# Fitting a nanobody to an ASCH domain-containing protein

The site on this target, an ASCH domain-containing protein from leotiomyceta, poses a mixed chemical problem. Acidic side chains, costly to bury without partners, lie beside strands bearing nonpolar groups, and one nanobody must accommodate both. All structures and binding effects here are computed estimates that await experimental confirmation.

Target sequence: MALGERPISSDAILPMQDPYMTQIINGRKNYEFRKYCLKPCVKRIWFCRTGPHSSITHVCETLPARTRNPGDLPLDEDGLGNVEFNNRHKDWEGYDFAYEMVTVFELRRPISLKEMKEKYGFKSAPRGLVYLPKSISNS

Starting nanobody: QVQLVESGGGLVRTGGSLRLSCAASGSLSSNGLYKWYRQAPGLQREWIATINFNNYVTYASSVEGRFTGSRENEETVYLYLNNLEPEDTAVYYCEVIVPRYAAAYWGQGTQVTVSS

Predicted complex (target, then binder):
Amino acid sequence: MALGERPISSDAILPMQDPYMTQIINGRKNYEFRKYCLKPCVKRIWFCRTGPHSSITHVCETLPARTRNPGDLPLDEDGLGNVEFNNRHKDWEGYDFAYEMVTVFELRRPISLKEMKEKYGFKSAPRGLVYLPKSISNS
Amino acid sequence: QVQLVESGGGLVRTGGSLRLSCAASGSLSSNGLYKWYRQAPGLQREWIATINFNNYVTYASSVEGRFTGSRENEETVYLYLNNLEPEDTAVYYCEVIVPRYAAAYWGQGTQVTVSS
Repeated sequence: MALGERPISSDAILPMQDPYMTQIINGRKNYEFRKYCLKPCVKRIWFCRTGPHSSITHVCETLPARTRNPGDLPLDEDGLGNVEFNNRHKDWEGYDFAYEMVTVFELRRPISLKEMKEKYGFKSAPRGLVYLPKSISNS
Repeated sequence: QVQLVESGGGLVRTGGSLRLSCAASGSLSSNGLYKWYRQAPGLQREWIATINFNNYVTYASSVEGRFTGSRENEETVYLYLNNLEPEDTAVYYCEVIVPRYAAAYWGQGTQVTVSS
């Protein structure tokens, strides 16, 4: 199936606040936990770091979601939140999808909110996960 | 296709030390996420250490303080095993996760045997 030809690219943008962004940067947080499944074509998450940065500063590469269905292996307990996910801790209620962040790259130049509006068509700062159109992600 | 080769295992007395190596064939084009596991006869495979892209290393409680992981480069990592005990006897495996292939690659393992 040739999904790469659809309007949704392999890239999504996710707002991220500290200290979580710092934990991602230093590798202490190695999974992103979501209440929903990302579209299967997504392989990279671009982090729009919240104020005072207010810009896209980093991008990570992810693997397909891990889940907690019968027969699924637990996550390795090598990162913040992984034990809690495996044990269905009450604060993880509804977070059924775990995306391992296997690399994290800092952009040479952050993409400002102004650039996001002008170049990528945003009307305001992202308040949640946003999928990028294929034509925009190539830039 | 990535192939991993673990090496450096052997027979050692209690209290001894070994250095295990995990080497990938060819270029990975970036720092891969490496994980070390071990499997003793009749037991399930046990995660023991993770060396992330930023060289932060996380250890299972059973080995913390005795084992040290490090990265030499994108294709080679080490696991230093110190103060070995008979309970550390196992086949030690290396895994690398390479995001652009969306795949994990495993070596065939290297035997570590700790005699009393």

Numbering is sequential along each chain and follows no antibody scheme. Substitutions are always in the binder, and each candidate is built from and compared with the baseline, the best design so far.

## Candidate 1

With Leu33Phe, Lys35Thr, Thr58Leu and Ile97Val, the binder is expected to bind less tightly. In the baseline, Lys35 forms salt bridges with target Asp76, Asp78 and Glu100, Thr58 hydrogen-bonds to the Asp78 backbone, and Leu33 and Ile97 rest against target Val102. Losing the lysine's charge is a plausible cause, but the candidate has no reliable pose to confirm it.

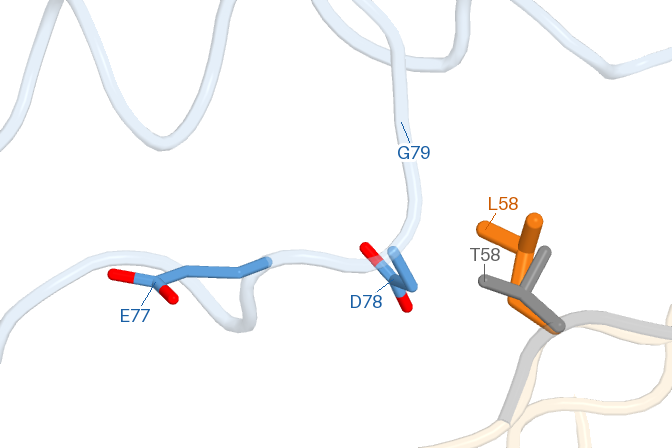
Thr58Leu overlaid on the baseline pose near target Glu77 and Asp78, with the old side chain gray, the new one orange and target residues blue. The close-ups each come from a single predicted structure, whose polar contacts are dashed; a bond that most other predictions lack is treated as absent in the text.

## Candidate 2

The variant carrying Thr50Ser, Asn54Ser, Tyr56Phe and Pro99Phe is predicted to bind more weakly than the baseline. Thr50 originally hydrogen-bonds to target Asp78 and Asn54 to the Ile25 backbone, while Tyr56 lies against Arg28. Phenylalanine may be too bulky for the proline's place beside target Glu61, Val102 and Thr103, though the new pose is uncertain.

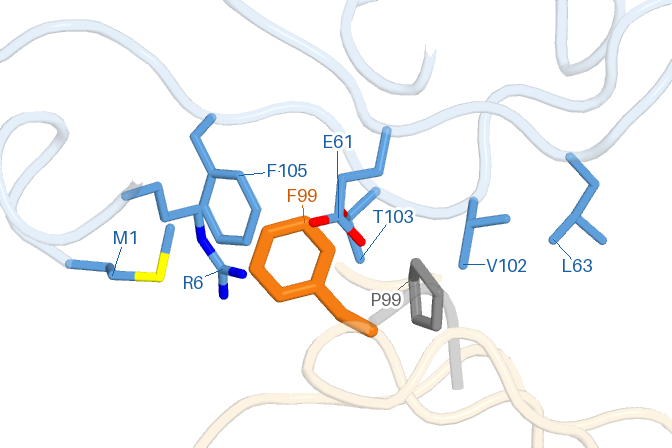
Pro99Phe near target Glu61, Val102 and Thr103.

## Candidate 3

For Lys35Thr, Asn52Thr, Asn54Ser and Tyr56Asn, predicted binding is lower. The lysine's salt bridges are again forfeited, along with the ring that meets target Arg28, while Asn52 has only slight contact to lose. No dependable pose emerges, and the four effects cannot be separated.

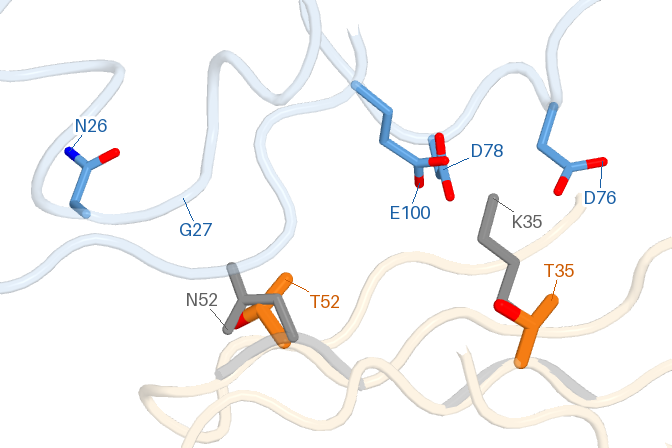
Lys35Thr and Asn52Thr overlaid on the baseline pose near target Asn26, Gly27, Asp76, Asp78 and Glu100.

## Candidate 4

On making Asn31Thr, Thr50Tyr, Thr58Ser and Ile97Val, computed binding goes down. Both original threonines hydrogen-bond to target Asp78, and a tyrosine at binder position 50 could crowd that loop. Valine also shortens the side chain facing target Leu63 and Val102. Without a trustworthy pose, these explanations remain conjecture.

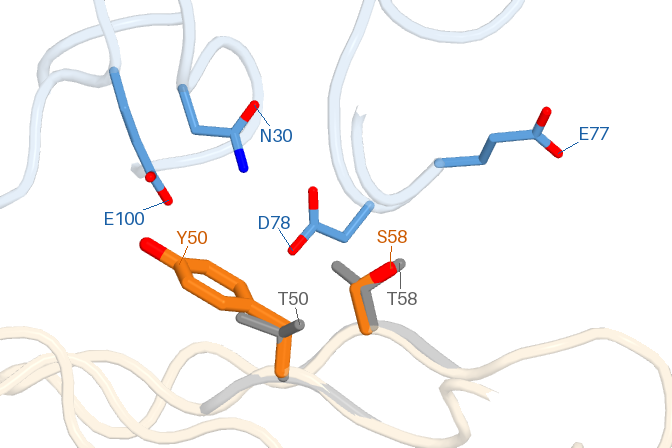
Thr50Tyr and Thr58Ser overlaid on the baseline pose near target Glu77, Asp78 and Glu100.

## Candidate 5

With Leu28Val, Asn31Ser, Pro99Ser and Arg100Gly, the binder is expected to bind much more tightly. Ser99 trades the proline's packing for a hydrogen bond to target Glu61, and the Gly100 backbone adds another where arginine had no lasting contact. Ser31 settles against target Thr103 and Phe105, whereas asparagine only grazed Thr103. Position 28 stays off the interface, and Thr58 loses its hydrogen bond.

Supplying Glu61 with donors probably helps, since proline has none, although no substitution is tested alone. All four enter the baseline.

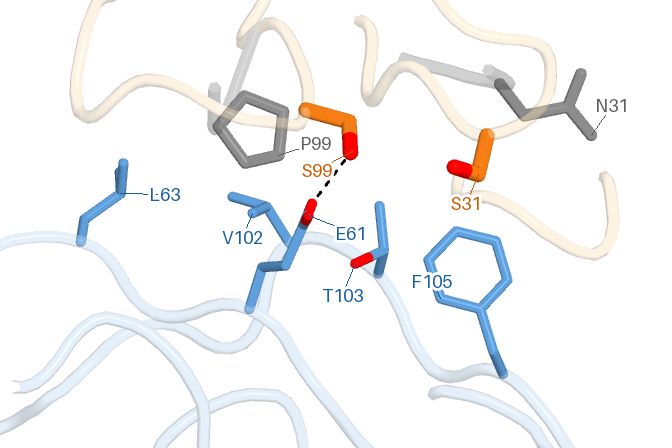
Pro99Ser and Asn31Ser near target Glu61, Thr103 and Phe105.

## Candidate 6

The variant with Phe53Gln, Tyr56Val, Ala102Trp and Ala103Ile is predicted to bind far more weakly. It removes two rings, one lying on target residues Val102 to Val104 and one on Arg28, and enlarges two alanines that have little or no contact. Lost aromatic packing may be responsible, but the pose is unresolved.

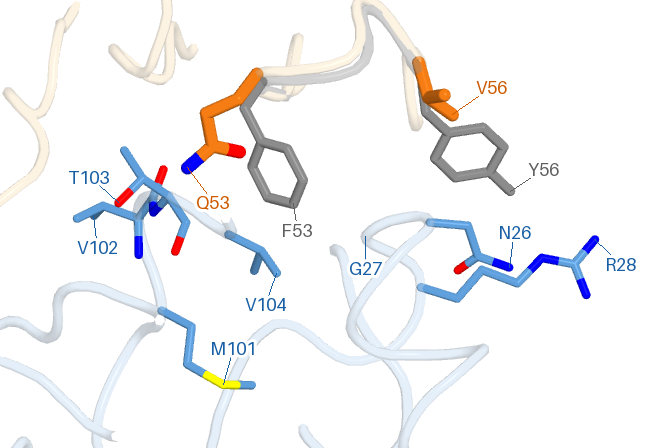
Phe53Gln and Tyr56Val overlaid on the baseline pose near target Arg28, Val102, Thr103 and Val104.

## Candidate 7

For Ala102Leu, predicted binding is higher. The alanine only brushes target Leu63, whereas leucine reaches Lys43, Glu61 and Val102. The longer side chain probably buries valine surface and the hydrocarbon portions of the two charged residues. Elsewhere, binder Tyr56 gains contact with target Gly27, and Ser31 leaves Thr103. Leu102 joins the baseline.

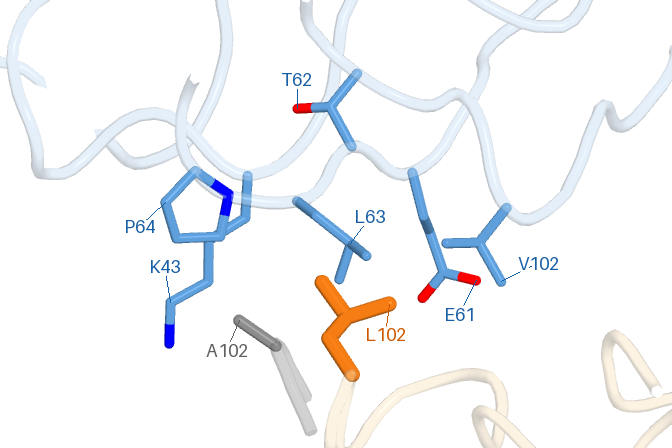
Ala102Leu near target Lys43, Glu61, Leu63 and Val102.

## Candidate 8

On introducing Phe53Met, Tyr56Glu, Ser99Arg and Gly100Asn, computed binding drops sharply. Both CDR2 rings disappear, and both residues that hydrogen-bond to target Glu61 grow larger. Glutamate near target Arg28 and arginine near Glu61 look complementary on paper, yet no credible pose results, so matching charges evidently does not suffice here.

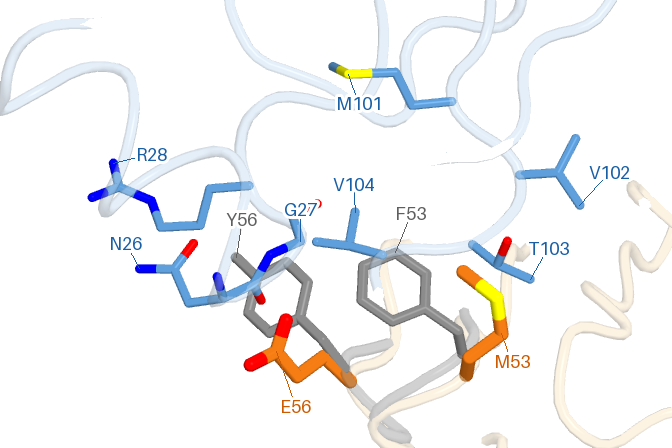
Phe53Met and Tyr56Glu overlaid on the baseline pose near target Arg28, Thr103 and Val104.

## Candidate 9

With Asn54Ala, the binder is expected to bind about as tightly as before. Alanine gives up the hydrogen bond to the target Ile25 backbone and only skims Ile25 and Asn26. Binder Asn52 gains a bond to the target Gly27 backbone, perhaps compensating, while Tyr56 loses Gly27 and Leu102 loses Val102. The baseline is unchanged.

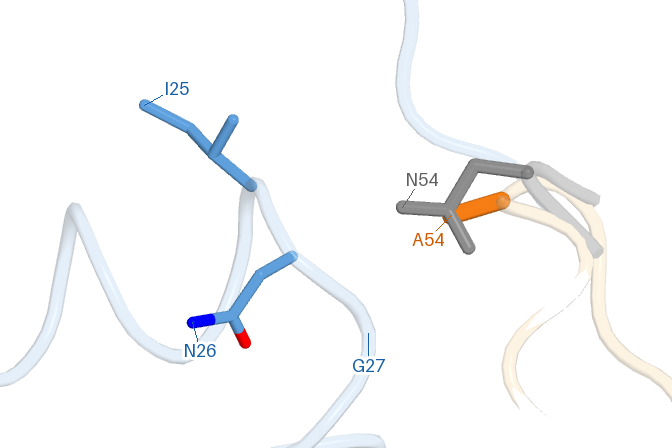
Asn54Ala beside target Ile25, Asn26 and Gly27.

## Candidate 10

The variant bearing Thr50Arg, Phe53Val, Thr58Asp and Ser99Tyr is predicted to bind much less tightly. Aspartate brings negative charge beside target Asp78, valine offers Thr103 and Val104 less surface, and large residues replace the small donors to Asp78 and Glu61. Any of these could hurt, and the pose is too uncertain to say which.

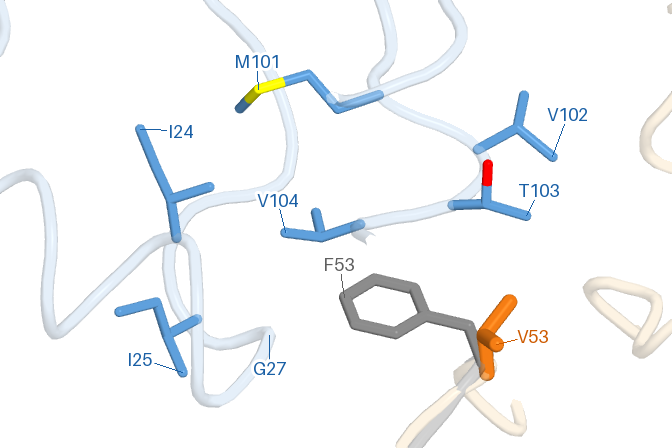
Phe53Val overlaid on the baseline pose near target Val102, Thr103 and Val104.

## Candidate 11

For Lys35Met, Tyr56Trp, Thr58Asp and Ser99Trp, predicted binding is far lower. Methionine approximates the lysine's shape without its charge, while aspartate adds another carboxylate near target Asp78, so the acidic patch may now repel the binder. Tryptophans may also fit poorly by target Arg28 and Glu61. No reliable pose is available to check.

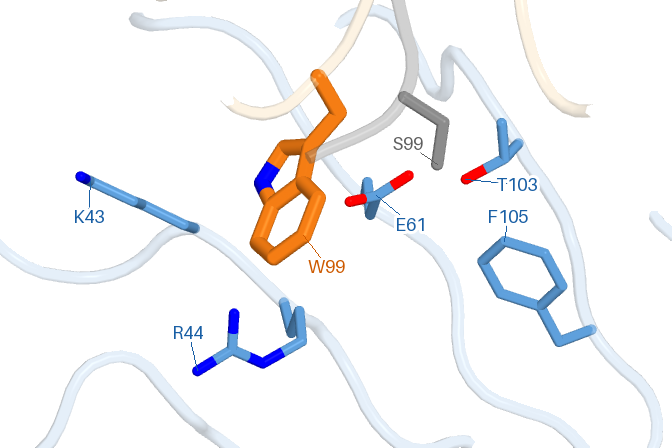
Ser99Trp overlaid on the baseline pose near target Lys43, Glu61 and Phe105.

## Candidate 12

On making Phe53Leu alone, computed binding falls steeply. Leucine keeps contact with target Thr103 but loses Val104. Binder Tyr56 and Leu102 also lose their contacts with target Gly27 and Val102, but that happens in candidate 9 at no evident cost. The likelier explanation is that this site needs a broad ring, and hydrophobicity alone is insufficient.

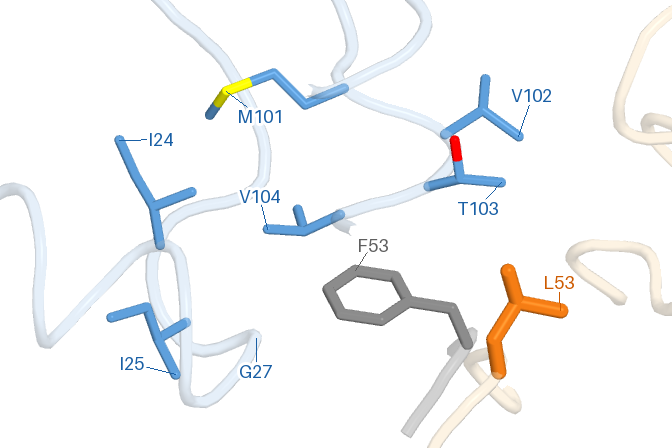
Phe53Leu near target Thr103 and Val104.

## Candidate 13

With Asn52Trp, the binder is expected to bind far less tightly. The asparagine only lightly touches target Asn26 and Gly27, but sparse contact need not mean spare room. The indole may collide with this loop, although the variant cannot be placed with confidence.

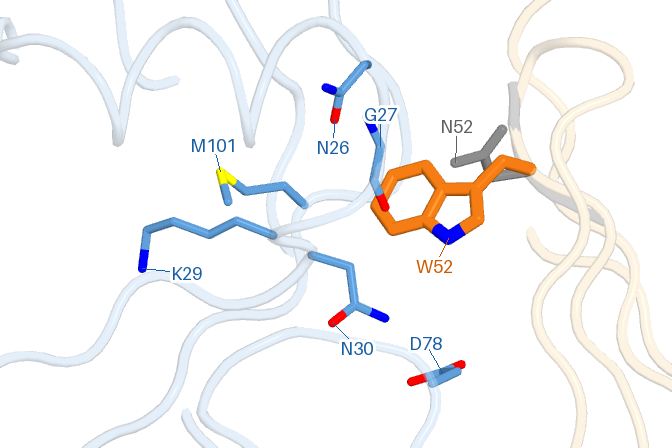
Asn52Trp overlaid on the baseline pose near target Asn26, Gly27 and Asn30.

## Candidate 14

The variant with Phe53Trp, Asn54Ala, Val57Ile and Ala104Arg is predicted to bind more tightly. Trp53 retains the phenylalanine's contacts with target Thr103 and Val104, extends to Gly27, Asn30, Met101 and Val102, and hydrogen-bonds to the Ile24 backbone. Ala54 exchanges its predecessor's hydrogen bond for packing against target Asn26, and Asn52 bonds to the Gly27 backbone. Ile57 stays off the interface, while Arg104 just reaches target Leu63 and Glu100.

Because Asn54Ala is neutral alone, the larger ring with its NH donor is the likeliest contributor, though it is not isolated. All four are carried forward.

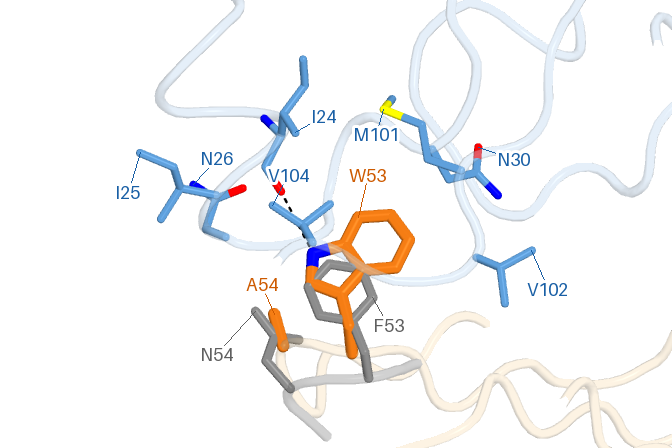
Phe53Trp and Asn54Ala near target Ile24, Asn26, Met101 and Val104.

## Candidate 15

For Leu33Asn, Trp53Phe, Thr58Ser and Arg104Pro, predicted binding is lower. Asn33 keeps the leucine's contact with target Val102 and adds a bond to its backbone. However, Phe53 loses the Ile24 bond and the Asn30 and Met101 contacts, and Ser58 lacks the bond to the Asp78 backbone that Thr58 has by now regained. Pro104 makes no steady contact, and Tyr56 and Leu102 slip from target Gly27 and Val102. The result fits a preference for tryptophan without proving it.

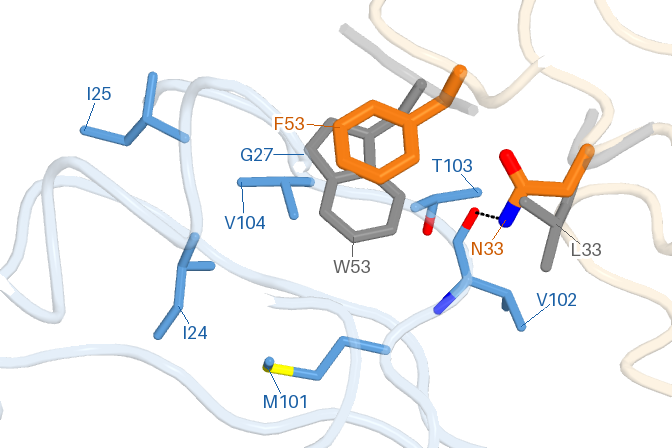
Trp53Phe and Leu33Asn near target Ile24, Met101 and Val102.

## What the target wants

Candidate 14 is the best design overall, with a confidently modelled interface and much stronger predicted binding than the starting nanobody.

Final sequence: QVQLVESGGGLVRTGGSLRLSCAASGSVSSSGLYKWYRQAPGLQREWIATINWANYITYASSVEGRFTGSRENEETVYLYLNNLEPEDTAVYYCEVIVSGYLARYWGQGTQVTVSS

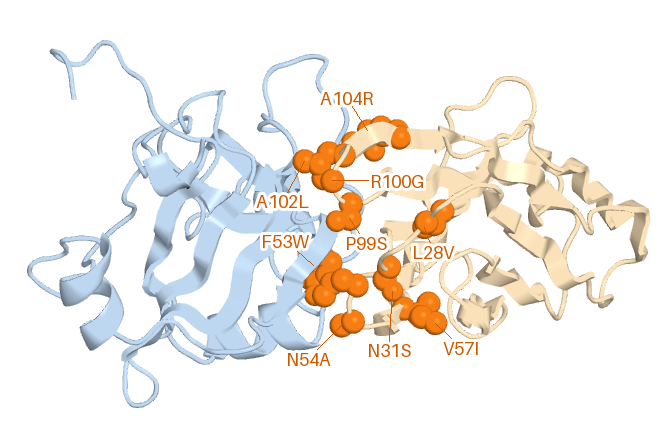
The final complex, with the target pale blue, the binder pale orange and side chains that differ from the start as orange spheres.

At the target's acidic patch of Asp76, Asp78 and Glu100, the predictions favor keeping the positive charge of binder Lys35, supported by hydrogen bonds from Tyr37, Thr50 and Thr58 and packing from Trp47. Target Glu61 appears to suit small donors, namely Ser99 and the Gly100 backbone.

Along the target strand around Val102, the predictions favor a large aromatic at binder position 53, probably best as tryptophan, with aliphatic side chains at 33, 97 and 102. The loop around target Gly27 accommodates Asn52 and Tyr56, and position 54 tolerates alanine.

The clearest substitutions to avoid are leucine at 53 and tryptophan at 52, each strongly unfavorable alone in the models. Removing the charge at 35, adding an acid at 58 and placing bulk at 50 or 99 also accompany weaker predicted binding, though only in combination with other changes.